Client: What chemical problem does the site on Os01g0579000 protein, from Oryzinae, pose?

Consultant: It is mostly helical, with hydrophobic side chains lying among charged ones, so a binder must cover greasy surface while accommodating the charges. All structures and binding changes here are computed, and none is confirmed by measurement.

Client: The target sequence is: MSGYGQQPTGDRLESATLVQSMESTKDTIVRRITESAATVDSADVQAAAAKLTAAVEYRFDVAKADVDRIMAGRGN

The starting design, a 77-residue minibinder, is: MSIEEILKKTKSGKEFIKTMIEHTEEFQKDVNELRKALERTKGKKSKKAGLELVEDINKEFSSAFKNFVKKLVKILQ

In silico complex, binder last:
Amino acid sequence: MSGYGQQPTGDRLESATLVQSMESTKDTIVRRITESAATVDSADVQAAAAKLTAAVEYRFDVAKADVDRIMAGRGN
Amino acid sequence: MSIEEILKKTKSGKEFIKTMIEHTEEFQKDVNELRKALERTKGKKSKKAGLELVEDINKEFSSAFKNFVKKLVKILQ
């Protein structure tokens, strides 16, 4: 049975959808940075783009964890 | 009632708002570093394209985080 072990409530479904949307948005932003930086022959630009990519991934990951923490606290 | 008023009613909400502000401020520093690197680039077309991308990404990141807060508030209501 798919979905077993999850509460199929509206707010849990909406939270999972939000987290998936955040992941999709992060992937889109990272792809845009990577693709655009690849067209520029500059070591400084490549290094800055890598730092920006890491920052985007880190901040989205923390934000998703915050959503999970807030939603878990509601059951408390 | 505003998003901020709802989130300020809980310790978790206050912490969440603070964290989102910090993410935005730190991301601005990251964007500024890339902007500076692009300003040192000698290729005129590459510089223009890169600067436009950086501004687009900055705008997209800020908009995404604002929308994230709005969506979470709706879930919490």
């Amino acid at each position: 049975m798919s979905g077993y072990g999850q509460q199929p409530t509206g707010d849990r479904l909406e939270s999972a959808t939000l987290v998936q949307s955040m992941e999709s948005t992060k992937d889109t932003i990272v792809r845009r940075i990577t693709e655009s930086a690849a067209t520029v022959d500059s070591a400084d630009v490549q290094a800055a783009a890598a730092k920006l990519t890491a920052a985007v991934e880190y901040r989205f990951d923390v934000a998703k964890a915050d959503v999970d923490r807030i939603m878990a606290g509601r059951g408390n | 009632m505003s998003i901020e008023e709802i989130l300020k009613k809980t310790k978790s909400g206050k912490e969440f708002i603070k964290t989102m502000i910090e993410h935005t401020e730190e991301f601005q520093k990251d964007v500024n570093e890339l902007r500076k690197a692009l300003e040192r680039t000698k290729g005129k077309k590459s510089k223009k394209a890169g600067l436009e991308l950086v501004e687009d990404i900055n705008k997209e990141f800020s908009s995404a985080f604002k929308n994230f807060v709005k969506k979470l508030v709706k879930i919490l209501q």

The first replacement is L to F at binder position 34, where leucine rests on target A48 and A49. Where is this variant predicted to land relative to the start?

Consultant: On par, so it is not kept. The ring also reaches target V45 and L52, apparently fitting without adding much.

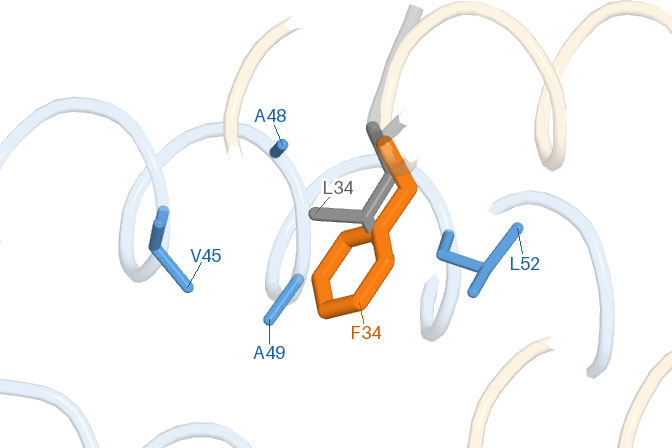
L to F at position 34 beside target V45, A48, A49 and L52, with the old side chain gray, the new one orange and target residues blue. Throughout, dashed lines are the polar contacts of just the one model drawn; the text goes by what most predictions agree on, which may be fewer bonds.

Client: Binder I57 sits against target R32 and I33. True or false: with I to M at position 57, predicted binding falls below that of the best design so far.

Consultant: True, far below, and no reliable complex emerges. A longer, unbranched chain may fit this space poorly.

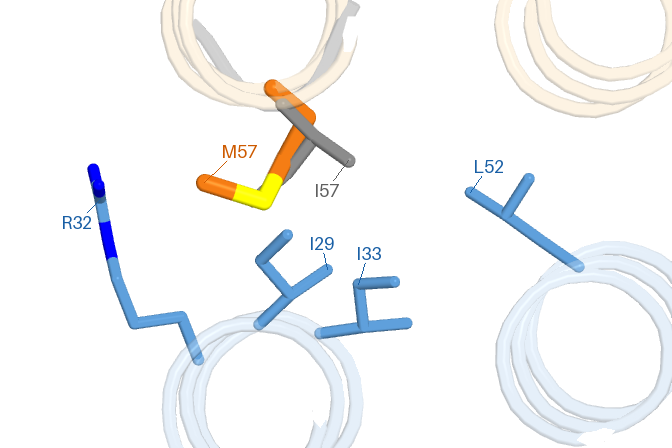
I to M at position 57, near target R32 and I33.

Client: Binder E60 touches target I29 and forms a salt bridge with R32. Does E to G at position 60 retain less predicted affinity?

Consultant: Yes, much less, with no dependable placement. Glycine offers no side chain for either contact and may also loosen the helix.

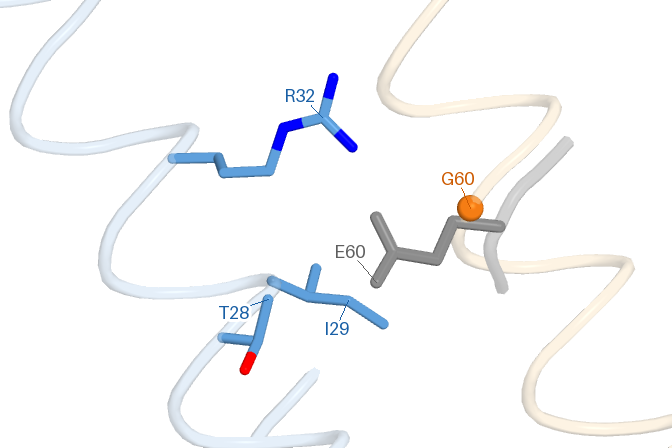
E to G at position 60, near target I29 and R32.

Client: Binder A64 just grazes target T25. Does A to L at position 64 leave predicted binding unchanged?

Consultant: No, it drops sharply, and the arrangement becomes uncertain. There is probably too little room for leucine.

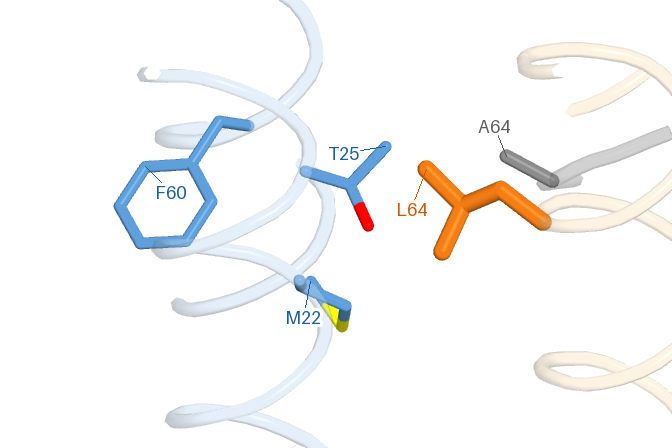
A to L at position 64, near target M22, T25 and F60.

Client: Binder H23 lies against target R59 and V62. Is H to I at position 23 expected to hurt binding?

Consultant: Yes. Isoleucine touches target R59 and A63, while binder F61 and F65 lose R59, and new polar contacts elsewhere do not compensate. Histidine's flat, polar ring may suit this spot better.

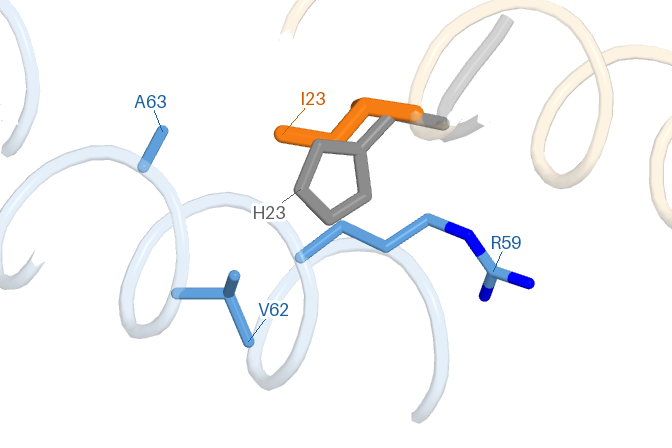
H to I at position 23, near target R59, V62 and A63.

Client: Binder D56 forms a salt bridge with target R32. What does D to H at position 56 do to predicted affinity?

Consultant: It reduces it. Histidine hardly reaches R32, and losing the charge pair is the likely cost.

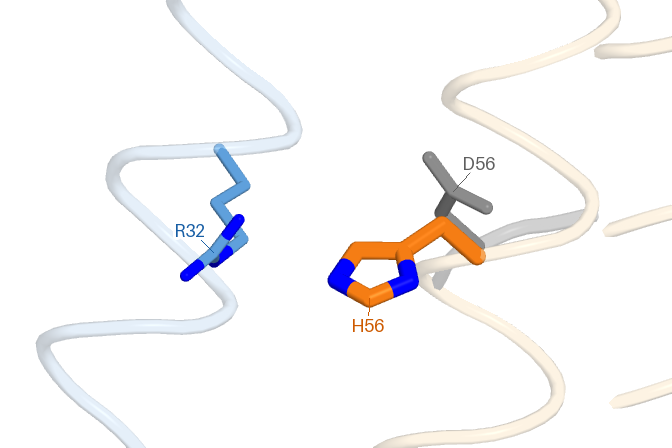
D to H at position 56, near target R32.

Client: Back to binder H23, beside target R59 and V62. Where is H to K at position 23 predicted to land against the best design so far?

Consultant: Far below it, without a trustworthy pose. Lysine also lacks the ring, and its positive charge may repel R59.

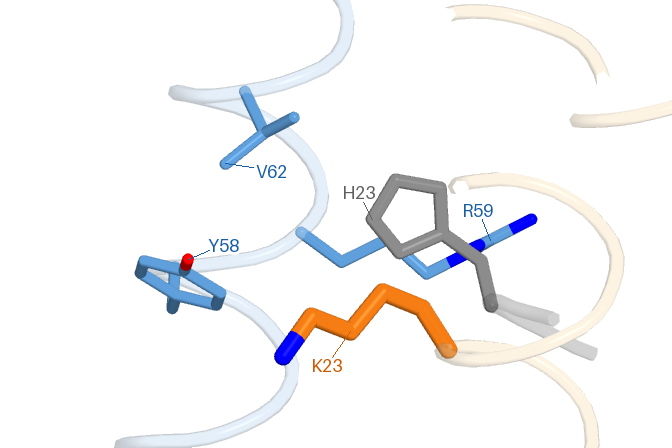
H to K at position 23, near target Y58, R59 and V62.

Client: Binder E26 leans on target R59. True or false: with E to W at position 26, the binder is expected to bind less well.

Consultant: True. Tryptophan still touches R59, but presumably misses the attraction of an opposite charge. Binder F16 and L76 also lose contacts, with target D66 and I70 respectively.

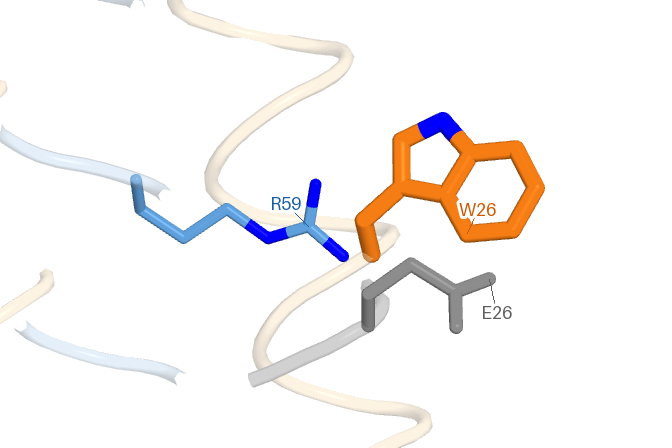
E to W at position 26, near target R59.

Client: Binder L38 covers target V45. Does L to V at position 38 retain less predicted affinity?

Consultant: Yes. Valine scarcely meets V45, the binder shifts, and the salt bridge from binder E33 to target K51 disappears. Leucine's extra reach seems to help seat this end.

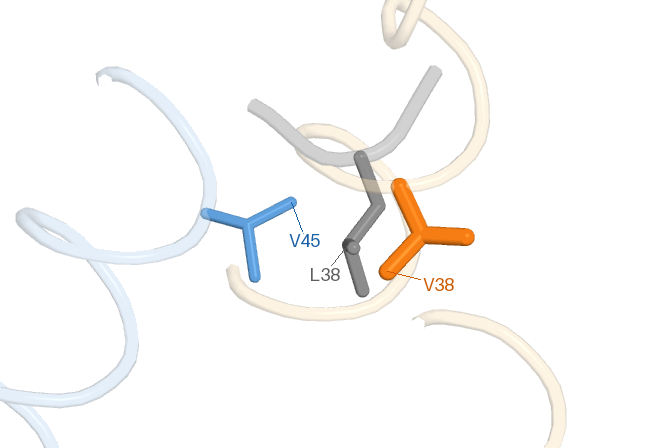
L to V at position 38, near target V45.

Client: Binder E60 again, with its contacts to target I29 and R32. Does E to N at position 60 leave predicted binding unchanged?

Consultant: No, it falls steeply, and no credible complex forms. Asparagine is shorter and uncharged, and either difference could matter.

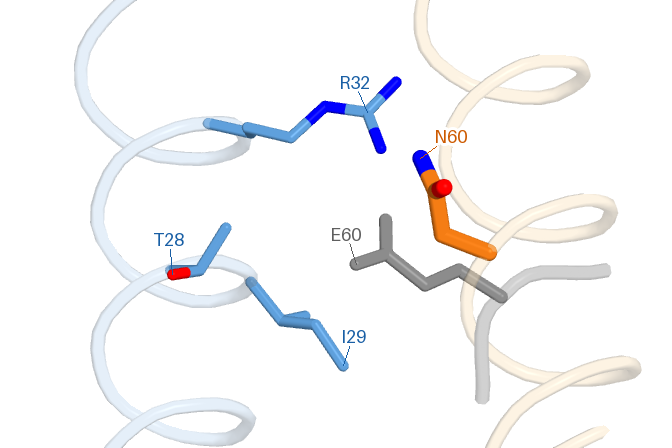
E to N at position 60, laid onto the earlier design's pose, near target I29 and R32.

Client: Binder I75 touches target D11, E14 and M71, and its backbone hydrogen-bonds to R74. Is I to W at position 75 expected to hurt binding?

Consultant: Yes, and the placement becomes doubtful. The large ring may crowd these neighbours.

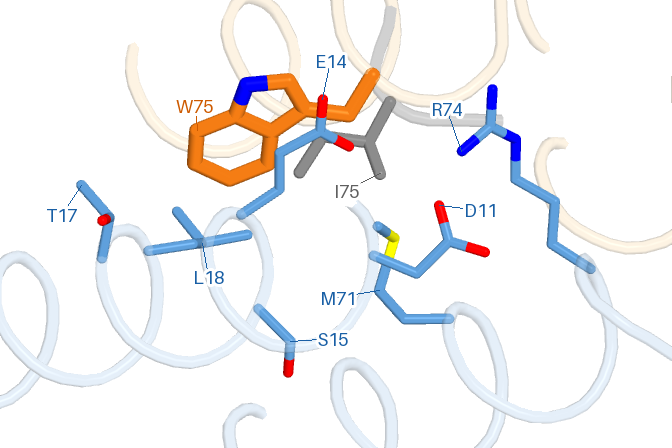
I to W at position 75, near target D11, E14, M71 and R74.

Client: Starting from that same isoleucine and its contacts, what does I to G at position 75 do to predicted affinity?

Consultant: It reduces it greatly, again leaving the pose unresolved. With tryptophan also losing, this spot seems to prefer a medium-sized hydrophobic side chain.

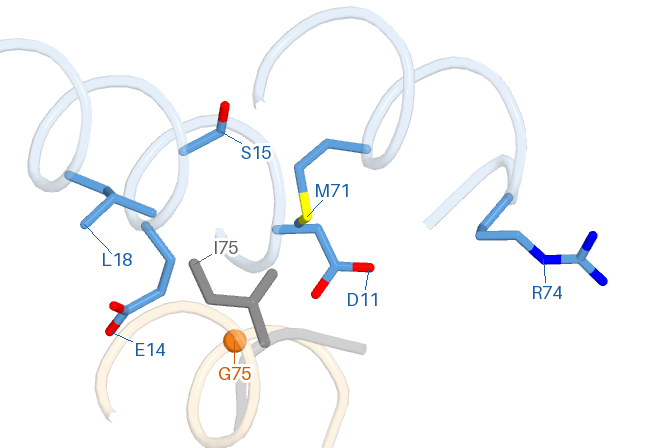
I to G at position 75, near target D11, E14, M71 and R74.

Client: Binder E60 still touches target I29 and pairs with R32. Where is E to M at position 60 predicted to land?

Consultant: Above the start, so it becomes the best design so far. Methionine lies along target T28, I29 and R32, and binder K71 gains a hydrogen bond to target S21. The salt bridge is apparently dispensable: glutamate and methionine share a reach that glycine and asparagine lack, and methionine probably suits I29 better.

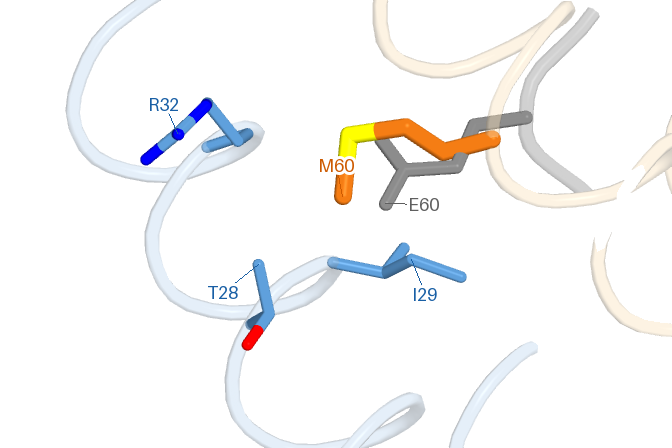
E to M at position 60, near target T28, I29 and R32.

Client: In that design, binder I57 contacts target R32 and I33. True or false: with I to T at position 57, predicted binding weakens.

Consultant: False, it improves, and T57 is carried forward with M60. Threonine touches target I33 and L52, and the binder shifts. Its L34 gains target K51 and L52, and its F27 gains A55, though its E33 loses the K51 salt bridge. Threonine is branched like isoleucine but smaller, and may let the helices settle where the longer methionine could not.

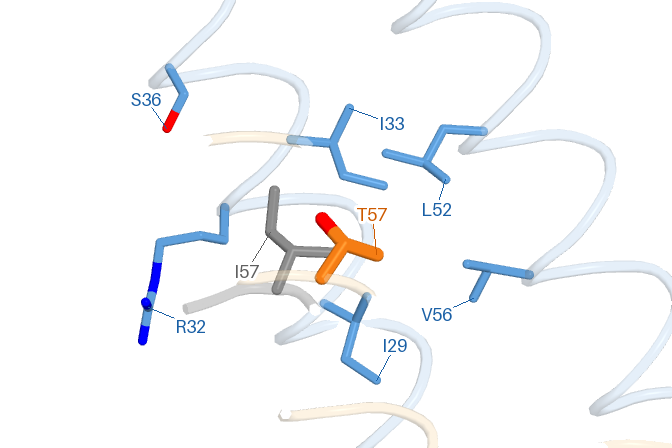
I to T at position 57, near target R32, I33 and L52.

Client: Binder T41, in a loop, now touches target D44. Does T to V at position 41 retain less predicted affinity than the best design so far?

Consultant: No, about the same, so threonine stays. Valine keeps the D44 contact, though binder L38 loses target V45. The hydroxyl seems to matter little.

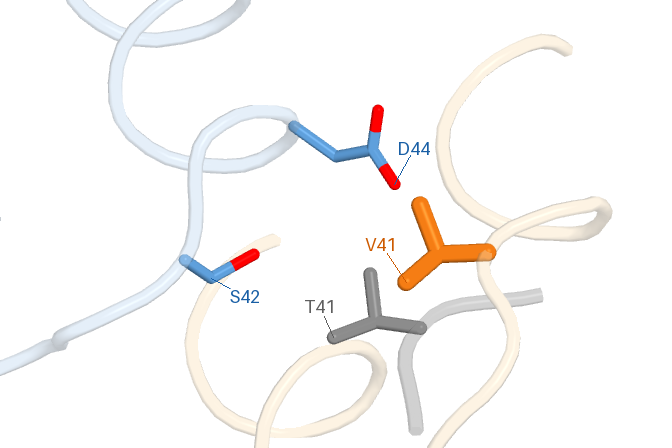
T to V at position 41, near target S42 and D44.

Client: Binder L72 only brushes target L18. Does L to I at position 72 leave predicted binding unchanged?

Consultant: Yes, essentially, and it is not adopted. Isoleucine meets L18 more fully, but this similar side chain apparently adds little.

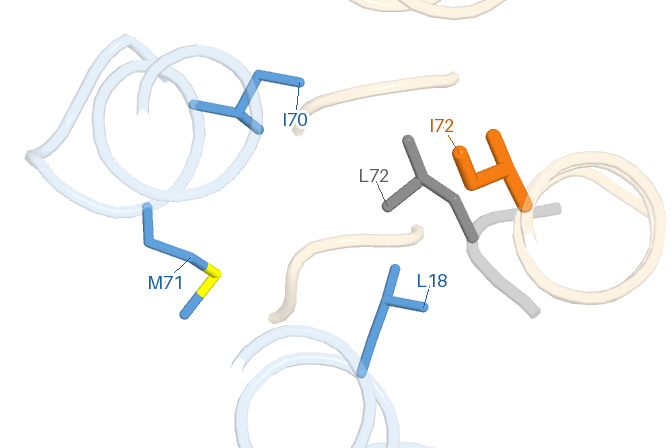
L to I at position 72, near target L18, I70 and M71.

Client: Binder L34 now rests on target A48, K51 and L52. Is L to F at position 34 expected to hurt binding in this setting?

Consultant: Yes, although it was neutral earlier. The ring touches target K51, L52 and A55 but loses A48. The shifted pose may leave less room for it, so a replacement's effect can depend on its background.

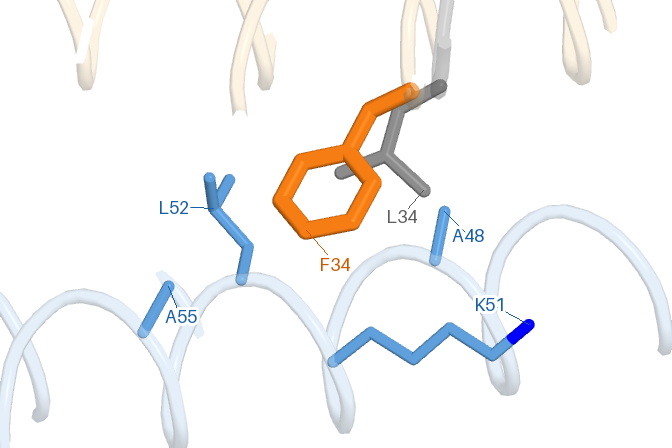
L to F at position 34, near target A48, K51, L52 and A55.

Client: Binder V54 makes only glancing contact with target L52. What does V to W at position 54 do to predicted affinity?

Consultant: It reduces it greatly. Tryptophan's contact with L52 is just as slight, so the contacts do not explain the loss. Its bulk might disturb the binder's own packing.

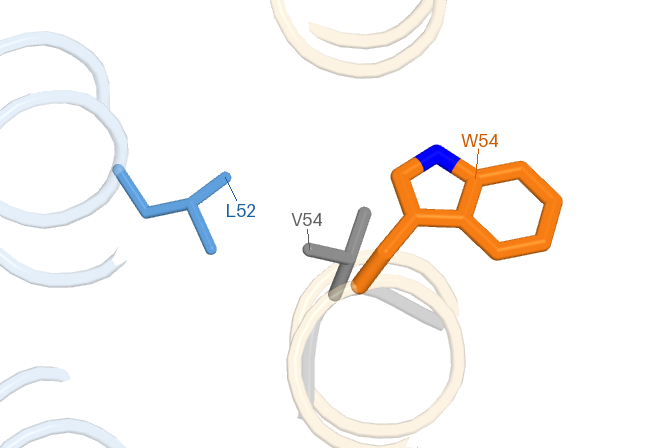
V to W at position 54, near target L52.

Client: Which design is best overall?

Consultant: The one with E to M at position 60 and I to T at position 57. It is predicted to bind far better than the start, with a confidently modelled interface.

Its sequence is: MSIEEILKKTKSGKEFIKTMIEHTEEFQKDVNELRKALERTKGKKSKKAGLELVEDTNKMFSSAFKNFVKKLVKILQ

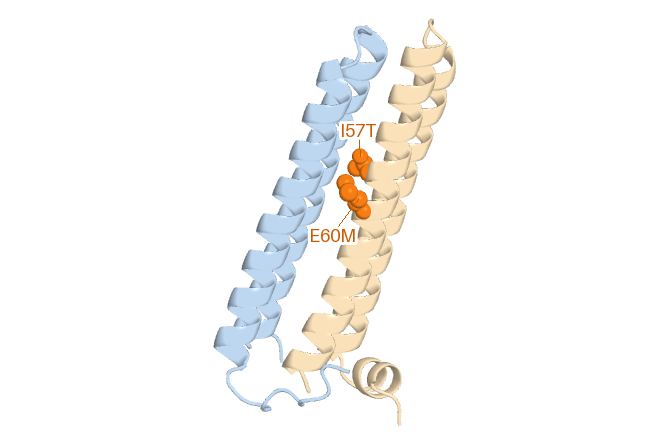
The whole final complex, with the target pale blue, the binder pale orange and side chains that differ from the start as orange spheres.

Client: What does this target want from a binder?

Consultant: The predictions favor a hydrophobic face spread over two helices. On one, binder F16, M20, F27, L34 and L38 cover the target from I70 back to V45. On the other, binder L53 meets target I33, while F61, F65 and F68 gather around target F60. Of these, only positions 34 and 38 are varied here, and leucine suits both.

They also favor a long, nonpolar side chain at position 60 against target I29, and a small, branched one at 57 against target I33 and L52. Near the target's arginines, they prefer aspartate at 56 for R32, glutamate at 26 for R59, and histidine at 23 next to V62. Isoleucine fares best of the residues tried at 75.

They count against bulk at 54, 64 and 75, methionine at 57, lysine at 23, and shortened side chains at 38, 60 and 75.